# Designing a minibinder against a nuclear transport factor 2 family protein

A lone arginine stood out among the mostly small, uncharged residues of this site on a nuclear transport factor 2 family protein from Micrococcaceae. All structures and binding effects described here were computed, not measured.

Target sequence: MATAGGAATVHKAGHASPAAEEEVRRAEERRFAALVNEDIDTFDELCDDRFIYTHSTGHRDSKSSFSAACRSGLIRYHRIEATAEQIVLAGDCAVVTGSMEAELSVSGAPRTVRNLSTSVWVREAGAWKLLASQLTAAQA

Starting minibinder, 67 residues: SENPYIIMHFRIKRVIREMGGDVHAPDAFRQARRAIVAFARDKGISGYFDEEDLDEVLRWQVAEARR

Predicted starting complex, target first:
């Protein structure tokens, strides 16, 4: 079977529907709300078991270690203001880029962070699951 | 699997709680710091903590306990 380049190539556009984009936006809102509300059961439900969280400090958590940090009170989110500036849909994958400002406590000590964010969602059995979150400190 | 940051978090809370009225002493920060540094060394987890960040947390915790 030969796949020659040029005008004769036929392919089907793989762009997801506006409904899928809205589902991802709602999932983003739900995950941040879950953290602020200390509803870690909901946060865990939204996460793929392979979830990796890379903090702007360079520290990396798995799903279980991030969940444990929140449940233990090591990390406590008081307020999160996040903006999804772009959502790129590629089949069952969605990449969300934007910004996140948070007021949190780390071992009780207050912190304010301003981050650029990239998160990756995958659709599994009809539900979007958070697979990755990467935070990078925004330039002051 | 024990997360060293969570282990330290609970040890800090315990040290501050067990100080009781000693949190009001002029050397409260030094007392807490001594205990926490010794604990981290004993557990082999000292390398996970930036000294300045740890000191900031301890100062905050002492200040909160004094309220």
């Amino acid at each position: 079977m030969a796949t020659a380049g040029g005008a004769a190539t036929v392919h089907k556009a793989g762009h997801a529907s506006p409904a899928a984009e809205e589902e991802v936006r709602r999932a983003e809102e739900r995950r941040f709300a879950a953290l602020v509300n200390e509803d870690i059961d909901t946060f865990d439900e939204l996460c793929d078991d392979r979830f990796i969280y890379t903090h702007s400090t360079g520290h990396r958590d798995s799903k279980s270690s991030f969940s444990a940090a929140c449940r233990s009170g090591l990390i406590r989110y008081h307020r999160i203001e996040a903006t999804a500036e772009q959502i790129v849909l590629a089949g069952d994958c969605a990449v969300v880029t934007g910004s996140m400002e948070a007021e949190l406590s780390v071992s009780g000590a207050p912190r304010t962070v301003r981050n650029l964010s990239t998160s990756v969602w995958v659709r599994e059995a009809g539900a979007w699951k958070l697979l990755a979150s990467q935070l990078t400190a925004a330039q002051a | 699997s024990e997360n060293p940051y969570i282990i330290m978090h609970f040890r800090i809370k315990r040290v501050i709680r067990e100080m009781g009225g000693d949190v009001h002493a002029p050397d409260a920060f030094r007392q807490a710091r001594r205990a926490i540094v010794a604990f981290a060394r004993d557990k082999g987890i000292s390398g996970y903590f930036d000294e300045e960040d740890l000191d900031e947390v301890l100062r905050w915790q002492v200040a909160e306990a004094r309220r």

Each variant was made from, and compared with, the best design so far, called the working design.

## Binder helices 1 and 3

Swapped into the starting design, Y5->D + D53->Q + V57->R impaired predicted binding. The changes put an acid on binder helix 1 and made helix 3 more positive. Neither design could be placed reliably on the target, so contacts offered no explanation.

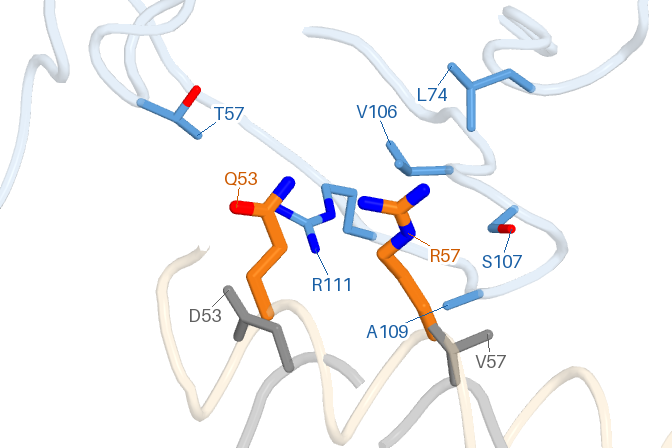
V57->R and D53->Q near target V106, S107 and R111, with old side chains in gray, new ones in orange and target residues in blue. Throughout, dashed lines are the polar contacts of just the one model drawn; the discussion ignores those that don't recur across predictions.

I'd call Y5->Q + D53->E + Q61->E a predicted loser for binding. The binder gave up an aromatic ring on helix 1 and gained negative charge on helix 3. Its placement stayed uncertain, as did the cause, and the starting design was kept.

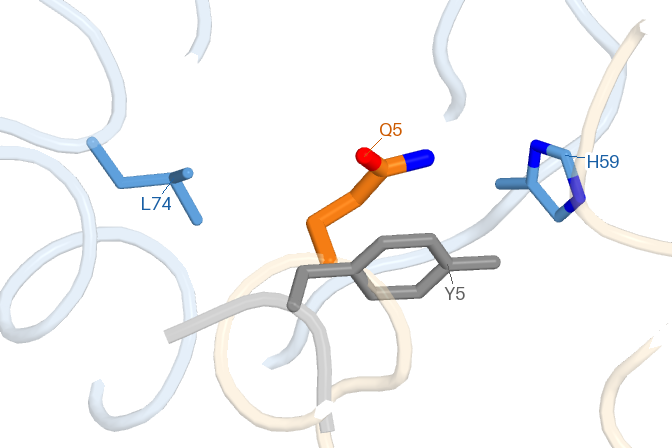
Y5->Q beside target H59 and L74.

Under I6->V, modelled binding was better. The binder now took up a well-defined position, with V6 on helix 1 resting against A68 and S72 of the target helix. Valine is one carbon smaller than isoleucine, which may have let the two helices sit together more comfortably. This variant became the working design.

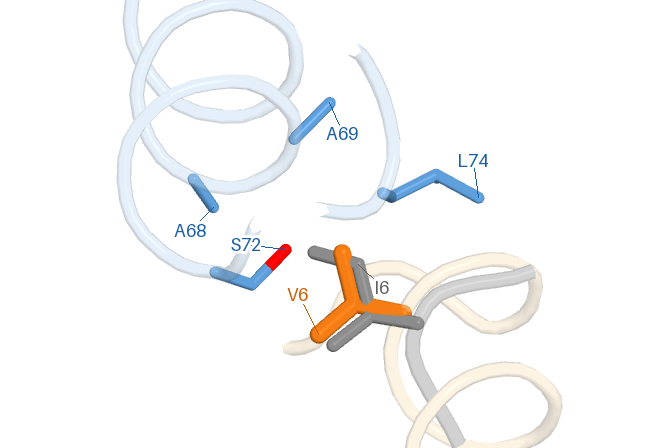
I6->V with target A68, A69, S72 and L74.

## Binder helix 3 and the target stretch from V106 to R111

D53->F + V57->I + Q61->R made predicted binding much weaker. In the working design, binder D53 formed a salt bridge with target R111, V57 lay against target S107, and Q61 hydrogen-bonded to that serine's backbone. With all three replaced, the binder had no dependable placement, and no single change could be blamed.

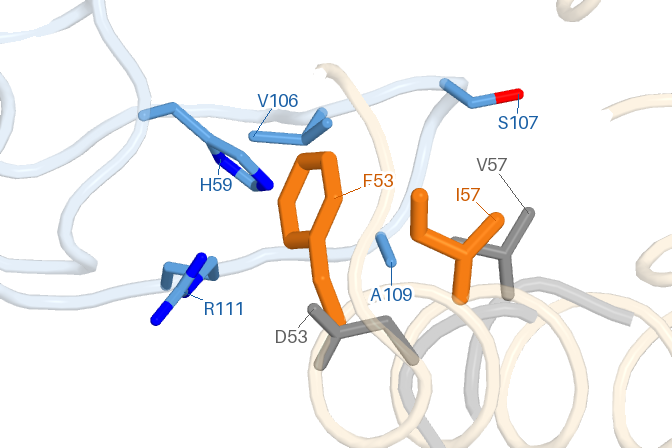
V57->I and D53->F near target V106, S107, A109 and R111.

Applied alone to the working design, D53->F strongly disfavored computed binding. Phenylalanine could not replace the aspartate's charge pairing with target R111, and the complex became ill-defined. In this background, the salt bridge probably helped hold helix 3 in place.

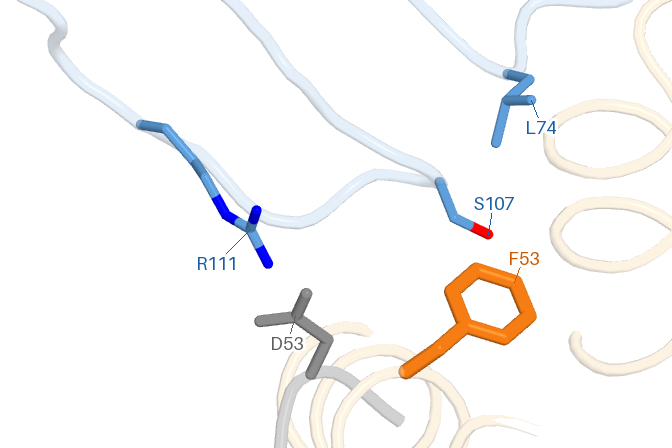
D53->F laid onto the earlier design's pose, with target L74, S107 and R111.

With E56->Y + V57->I + W60->Y swapped in, the design ended up a weaker binder in the prediction. Binder E56 had made another salt bridge to target R111, while W60 had covered target A109 and P110 and hydrogen-bonded to the backbone of G108. Losing the acid or the indole could have mattered, but the variant's position was too uncertain to tell.

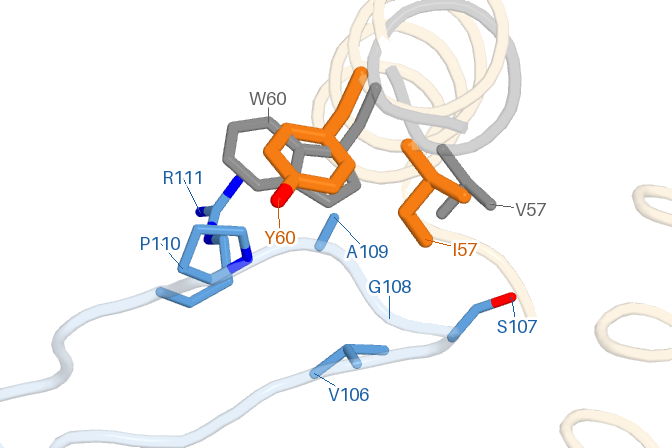
W60->Y and V57->I along target residues V106 to R111.

Swapped into the working design by itself, Q61->R greatly impaired predicted binding. The glutamine's hydrogen bond to the backbone of target S107 gave way to a model with no trustworthy interface. Arginine can also donate hydrogen bonds, so its extra length or charge may simply have fitted poorly among these neighbors.

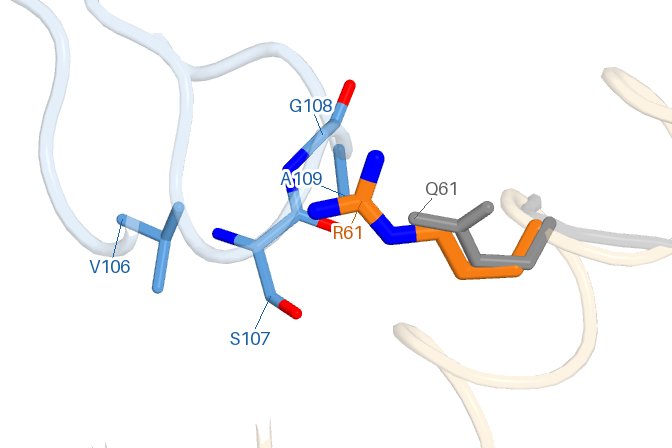
Q61->R overlaid on the earlier design's pose, beside target S107, G108 and A109.

## The binder's N-terminal end and helix 3

I'd call N3->H + D53->E + E56->K a loser for modelled binding. Binder N3, in the loop before helix 1, had hydrogen-bonded to the backbone of target S65, and both acids had paired with target R111. Lysine at 56 would be expected to repel that arginine, although the variant gave no reliable contacts to confirm it. The working design still carried only I6->V.

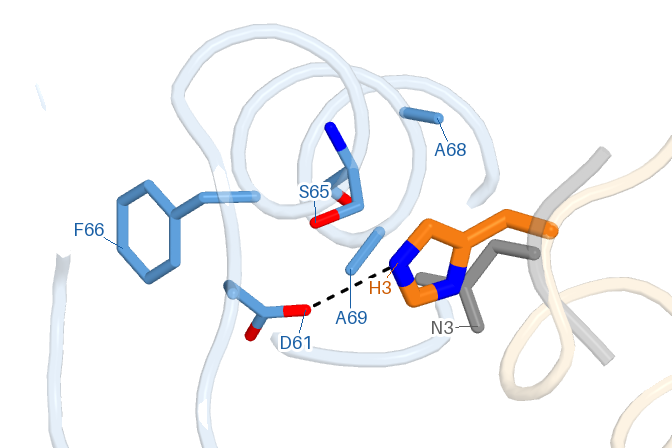
N3->H near target D61, S65, F66 and A68.

Under Y5->M + V57->I + W60->Y, predicted binding was better, and all three changes were carried forward. Binder Y5 had leaned on target H59, whereas the flexible M5 only grazed target L74. Binder I57 kept the contact with target S107, and Y60 lay over target G108, A109 and P110 without tryptophan's hydrogen bond. The same two helix 3 changes had lost when combined with E56->Y, so the difference lay in gaining M5, keeping E56, or both.

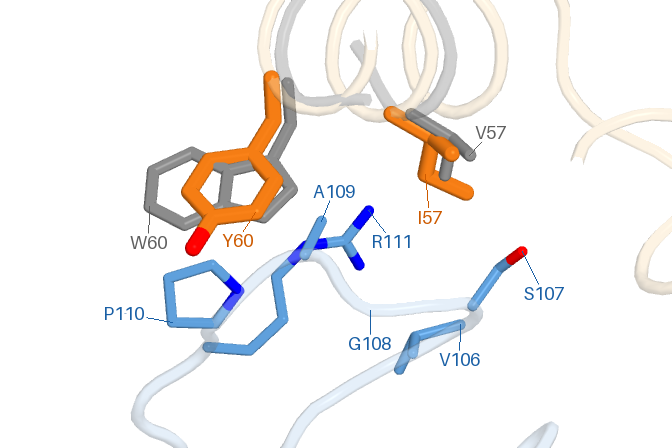
W60->Y and V57->I with target S107, G108, A109 and P110.

N3->T + V37->L + Q61->R made computed binding stronger and gave the next working design. Binder T3 stayed against target S65 but lacked the backbone hydrogen bond, and V6 lost a contact with target L74. Position 37, on helix 2, had no lasting contact with the target before or after. Binder R61 kept glutamine's bond to the backbone of target S107. These contacts did not explain the gain, but the earlier loss with Q61->R alone suggested that its effect depended on the surrounding sequence.

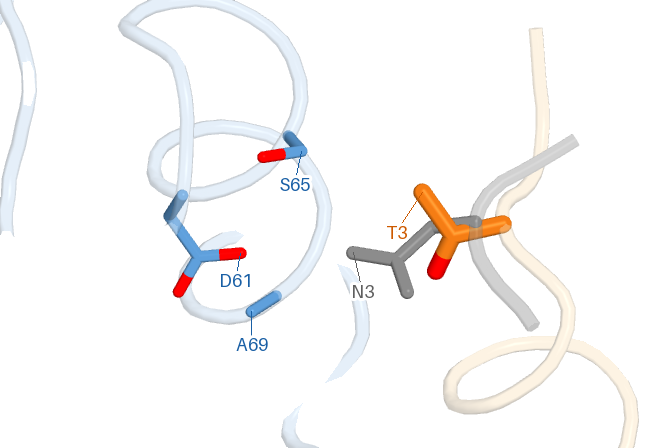
N3->T beside target D61, S65 and A69.

## Around target S107, A109 and R111

Applied to the working design, Y48->L + D53->F + E56->Y strongly disfavored predicted binding. Both salt bridges disappeared, with F53 instead meeting target V106 and R111, and Y56 meeting target A109. The binder shifted, and its V6 lost touch with target S72. Loop position 48 made no steady target contact as either tyrosine or leucine, so its part in the loss was unclear.

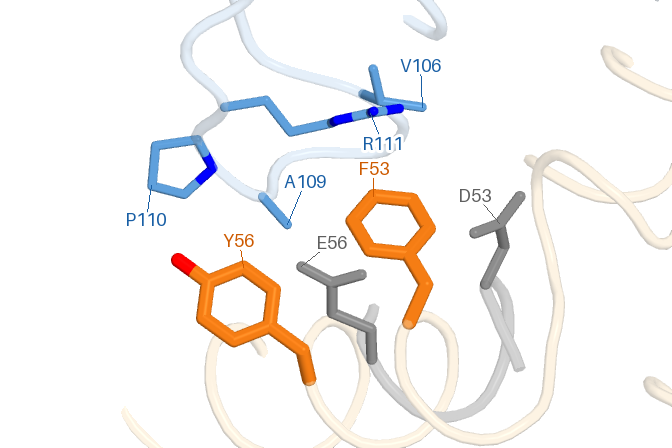
E56->Y and D53->F with target V106, A109, P110 and R111.

With M5->Y + I57->V + R61->Q swapped in, the design ended up a far weaker binder in the model. Restoring these three starting residues left it without a settled position. Binder I57 had been touching both S107 and A109 of the target, and the smaller valine may have filled that space less well, though the other two reversions could equally have been responsible.

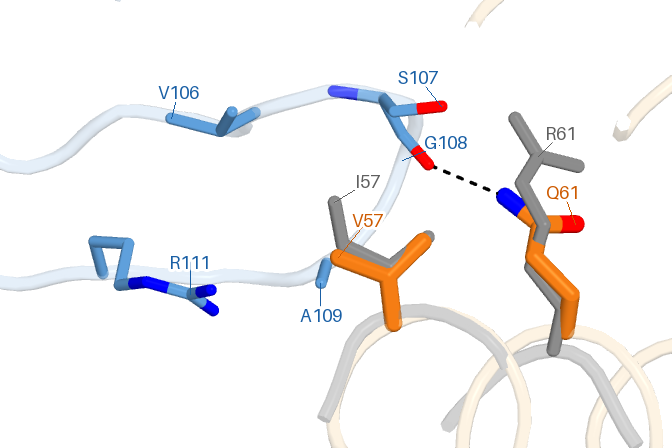
I57->V and R61->Q near target S107, G108 and A109.

Swapped into the working design, V6->Y + I57->H + R61->Q severely impaired predicted binding, and no clear binding arrangement remained. Tyrosine was plausibly too bulky for the spot against target A68 and S72, where even isoleucine had done worse than valine. Histidine also put a polar ring where binder I57 had met target S107 and A109, so the cause could not be isolated.

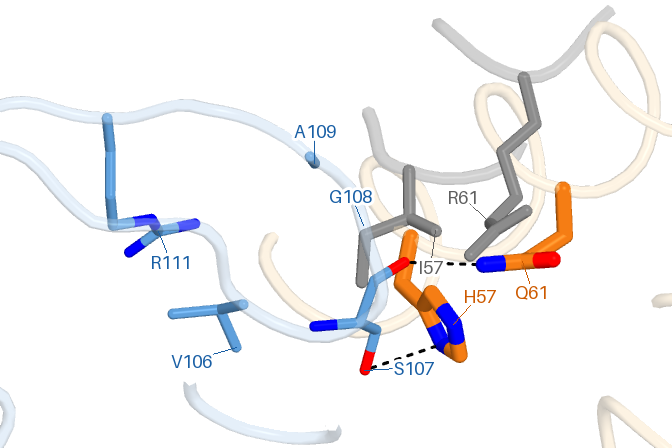
I57->H and R61->Q beside target V106, S107 and A109.

I'd call D53->E + E56->S + Y60->Q a heavy loser for computed binding. Glutamate preserved the charge at binder position 53, but serine removed the other partner of target R111, and glutamine removed the ring lying over target G108, A109 and P110. The binder could no longer be placed with confidence, perhaps because it had given up both charge pairing and aromatic surface.

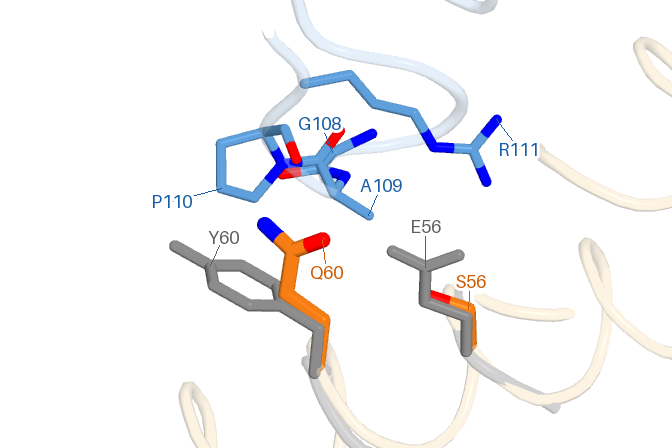
Y60->Q and E56->S laid onto the earlier design's pose, with target G108, A109, P110 and R111.

Under I12->M + I57->L + R61->H, predicted binding was much worse. All three binder positions had bordered target S107: I12 brushed it from helix 1, I57 pressed against it, and R61 bonded to its backbone. The variant had no well-defined placement. Leucine's different branching or histidine's shorter reach may have spoiled the fit around this target loop.

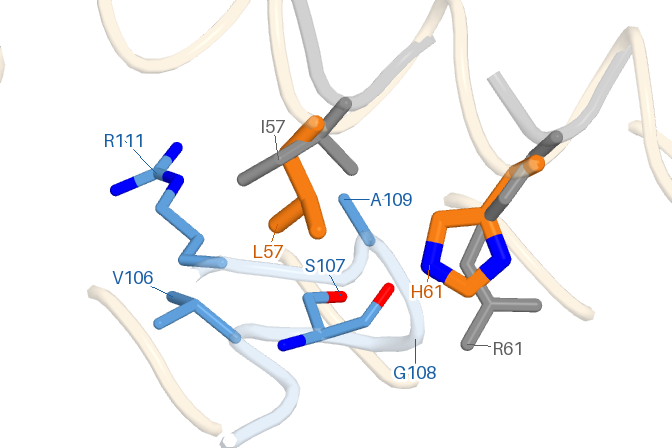
I57->L and R61->H overlaid on the earlier design's pose, near target S107, G108 and A109.

D22->A + D53->F + E56->Y made modelled binding stronger, and the variant became the working design. In place of the salt bridges, F53 rested on target V106 and R111, while Y56 covered target A109 and P110 and hydrogen-bonded to the P110 backbone. Aromatic rings can lie flat against both proline and arginine, which probably suited this stretch. Elsewhere, binder M5 settled against target H59 and L74, Y48 reached target T57, and Y60 lost its contact with target G108.

The same aromatic pair had lost badly alongside Y48->L, so keeping Y48 seemed the likeliest difference. Binder loop position 22 made no steady target contact before or after, but an indirect contribution from D22->A could not be excluded.

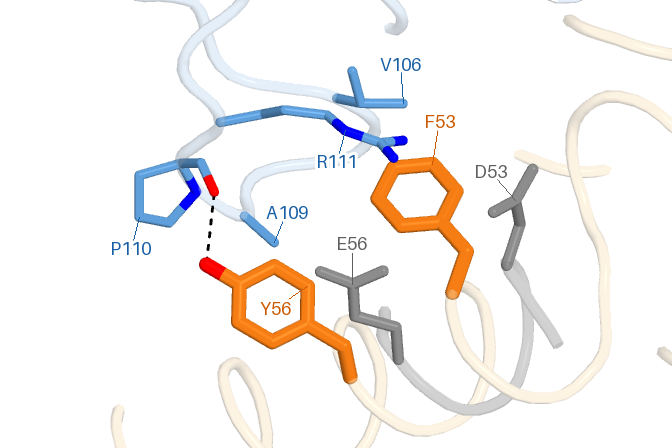
E56->Y and D53->F beside target V106, A109, P110 and R111.

## The target helix and the patch around H59

Applied to the working design, T3->H strongly disfavored predicted binding. Histidine touched target S65 just as threonine had, and binder R61 even gained a contact with target G108. The contacts did not account for the drop, though the larger ring may have been awkward beside the target helix. Threonine was kept.

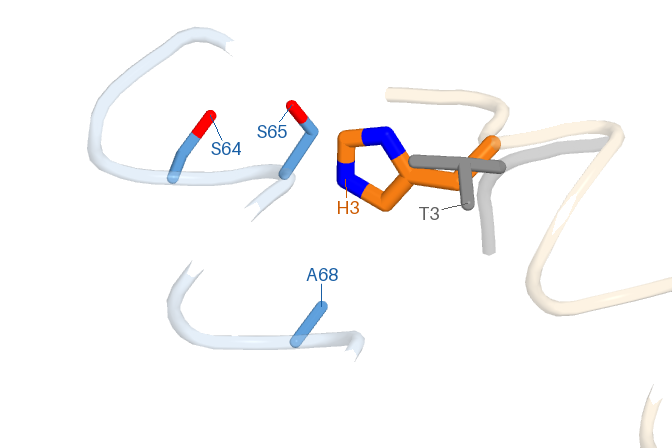
T3->H with target S64, S65 and A68.

With F10->Y + Y48->K + R61->E swapped in, the design ended up a much weaker binder in the prediction, with no reliable position on the target. Binder F10 had touched target S72, and Y48 had spread across target T57, H59 and V106. Lysine lacked that broad ring, and a charged glutamate could not donate a hydrogen bond to the target S107 backbone as arginine could. Either loss might have mattered, as might the added hydroxyl at position 10.

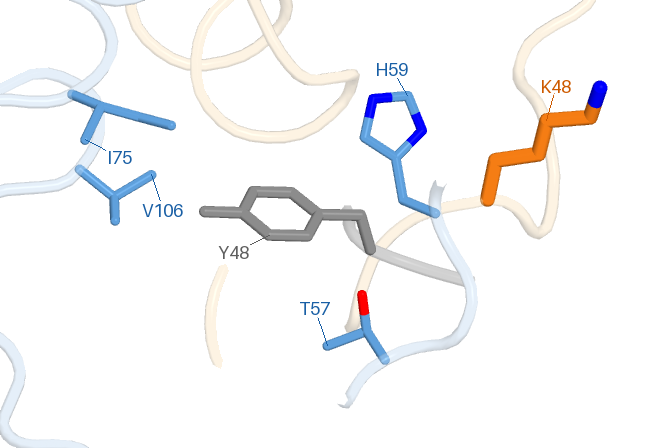
Y48->K laid onto the earlier design's pose, with target T57, H59, I75 and V106.

## The whole interface

The best design overall was the variant that introduced D22->A + D53->F + E56->Y. It also carried N3->T + Y5->M + I6->V + V37->L + V57->I + W60->Y + Q61->R from earlier working designs. Its predicted binding was far better than the starting design's, and its interface was modelled with confidence.

Final sequence: SETPMVIMHFRIKRVIREMGGAVHAPDAFRQARRAILAFARDKGISGYFDEEFLDYILRYRVAEARR

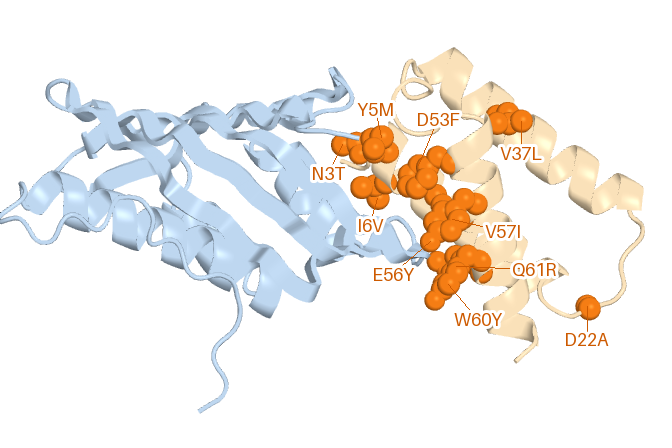
The final complex, with the target in pale blue, the binder in pale orange and side chains that differ from the start as orange spheres.

Against the target helix, the predictions favored compact side chains at binder positions 3 and 6: threonine beside S65, and valine against A68 and S72. I6->V was the only gain traced to a single change. Nearby, binder M5 supplied a flexible nonpolar contact with target H59 and L74, and F10 met target S72. Binder H9, which was never varied, bridged target S72 and S107 with hydrogen bonds.

Along the target's strands and loop, the predictions favored a largely aromatic binder face: Y48 over T57, H59 and V106, F53 against V106 and R111, and Y56 and Y60 over A109 and P110. The branched, nonpolar I57 met target A109, and R61 provided a hydrogen-bond donor for the target S107 backbone.

The predictions argued against histidine at binder position 3. Less certainly, because the changes came in groups, they also argued against a bulky residue at 6, loss of the ring at 48 or 60, and an acid at 61. They favored F53 and R61 only in the company of other changes, since each had sharply weakened predicted binding when introduced alone into an earlier design.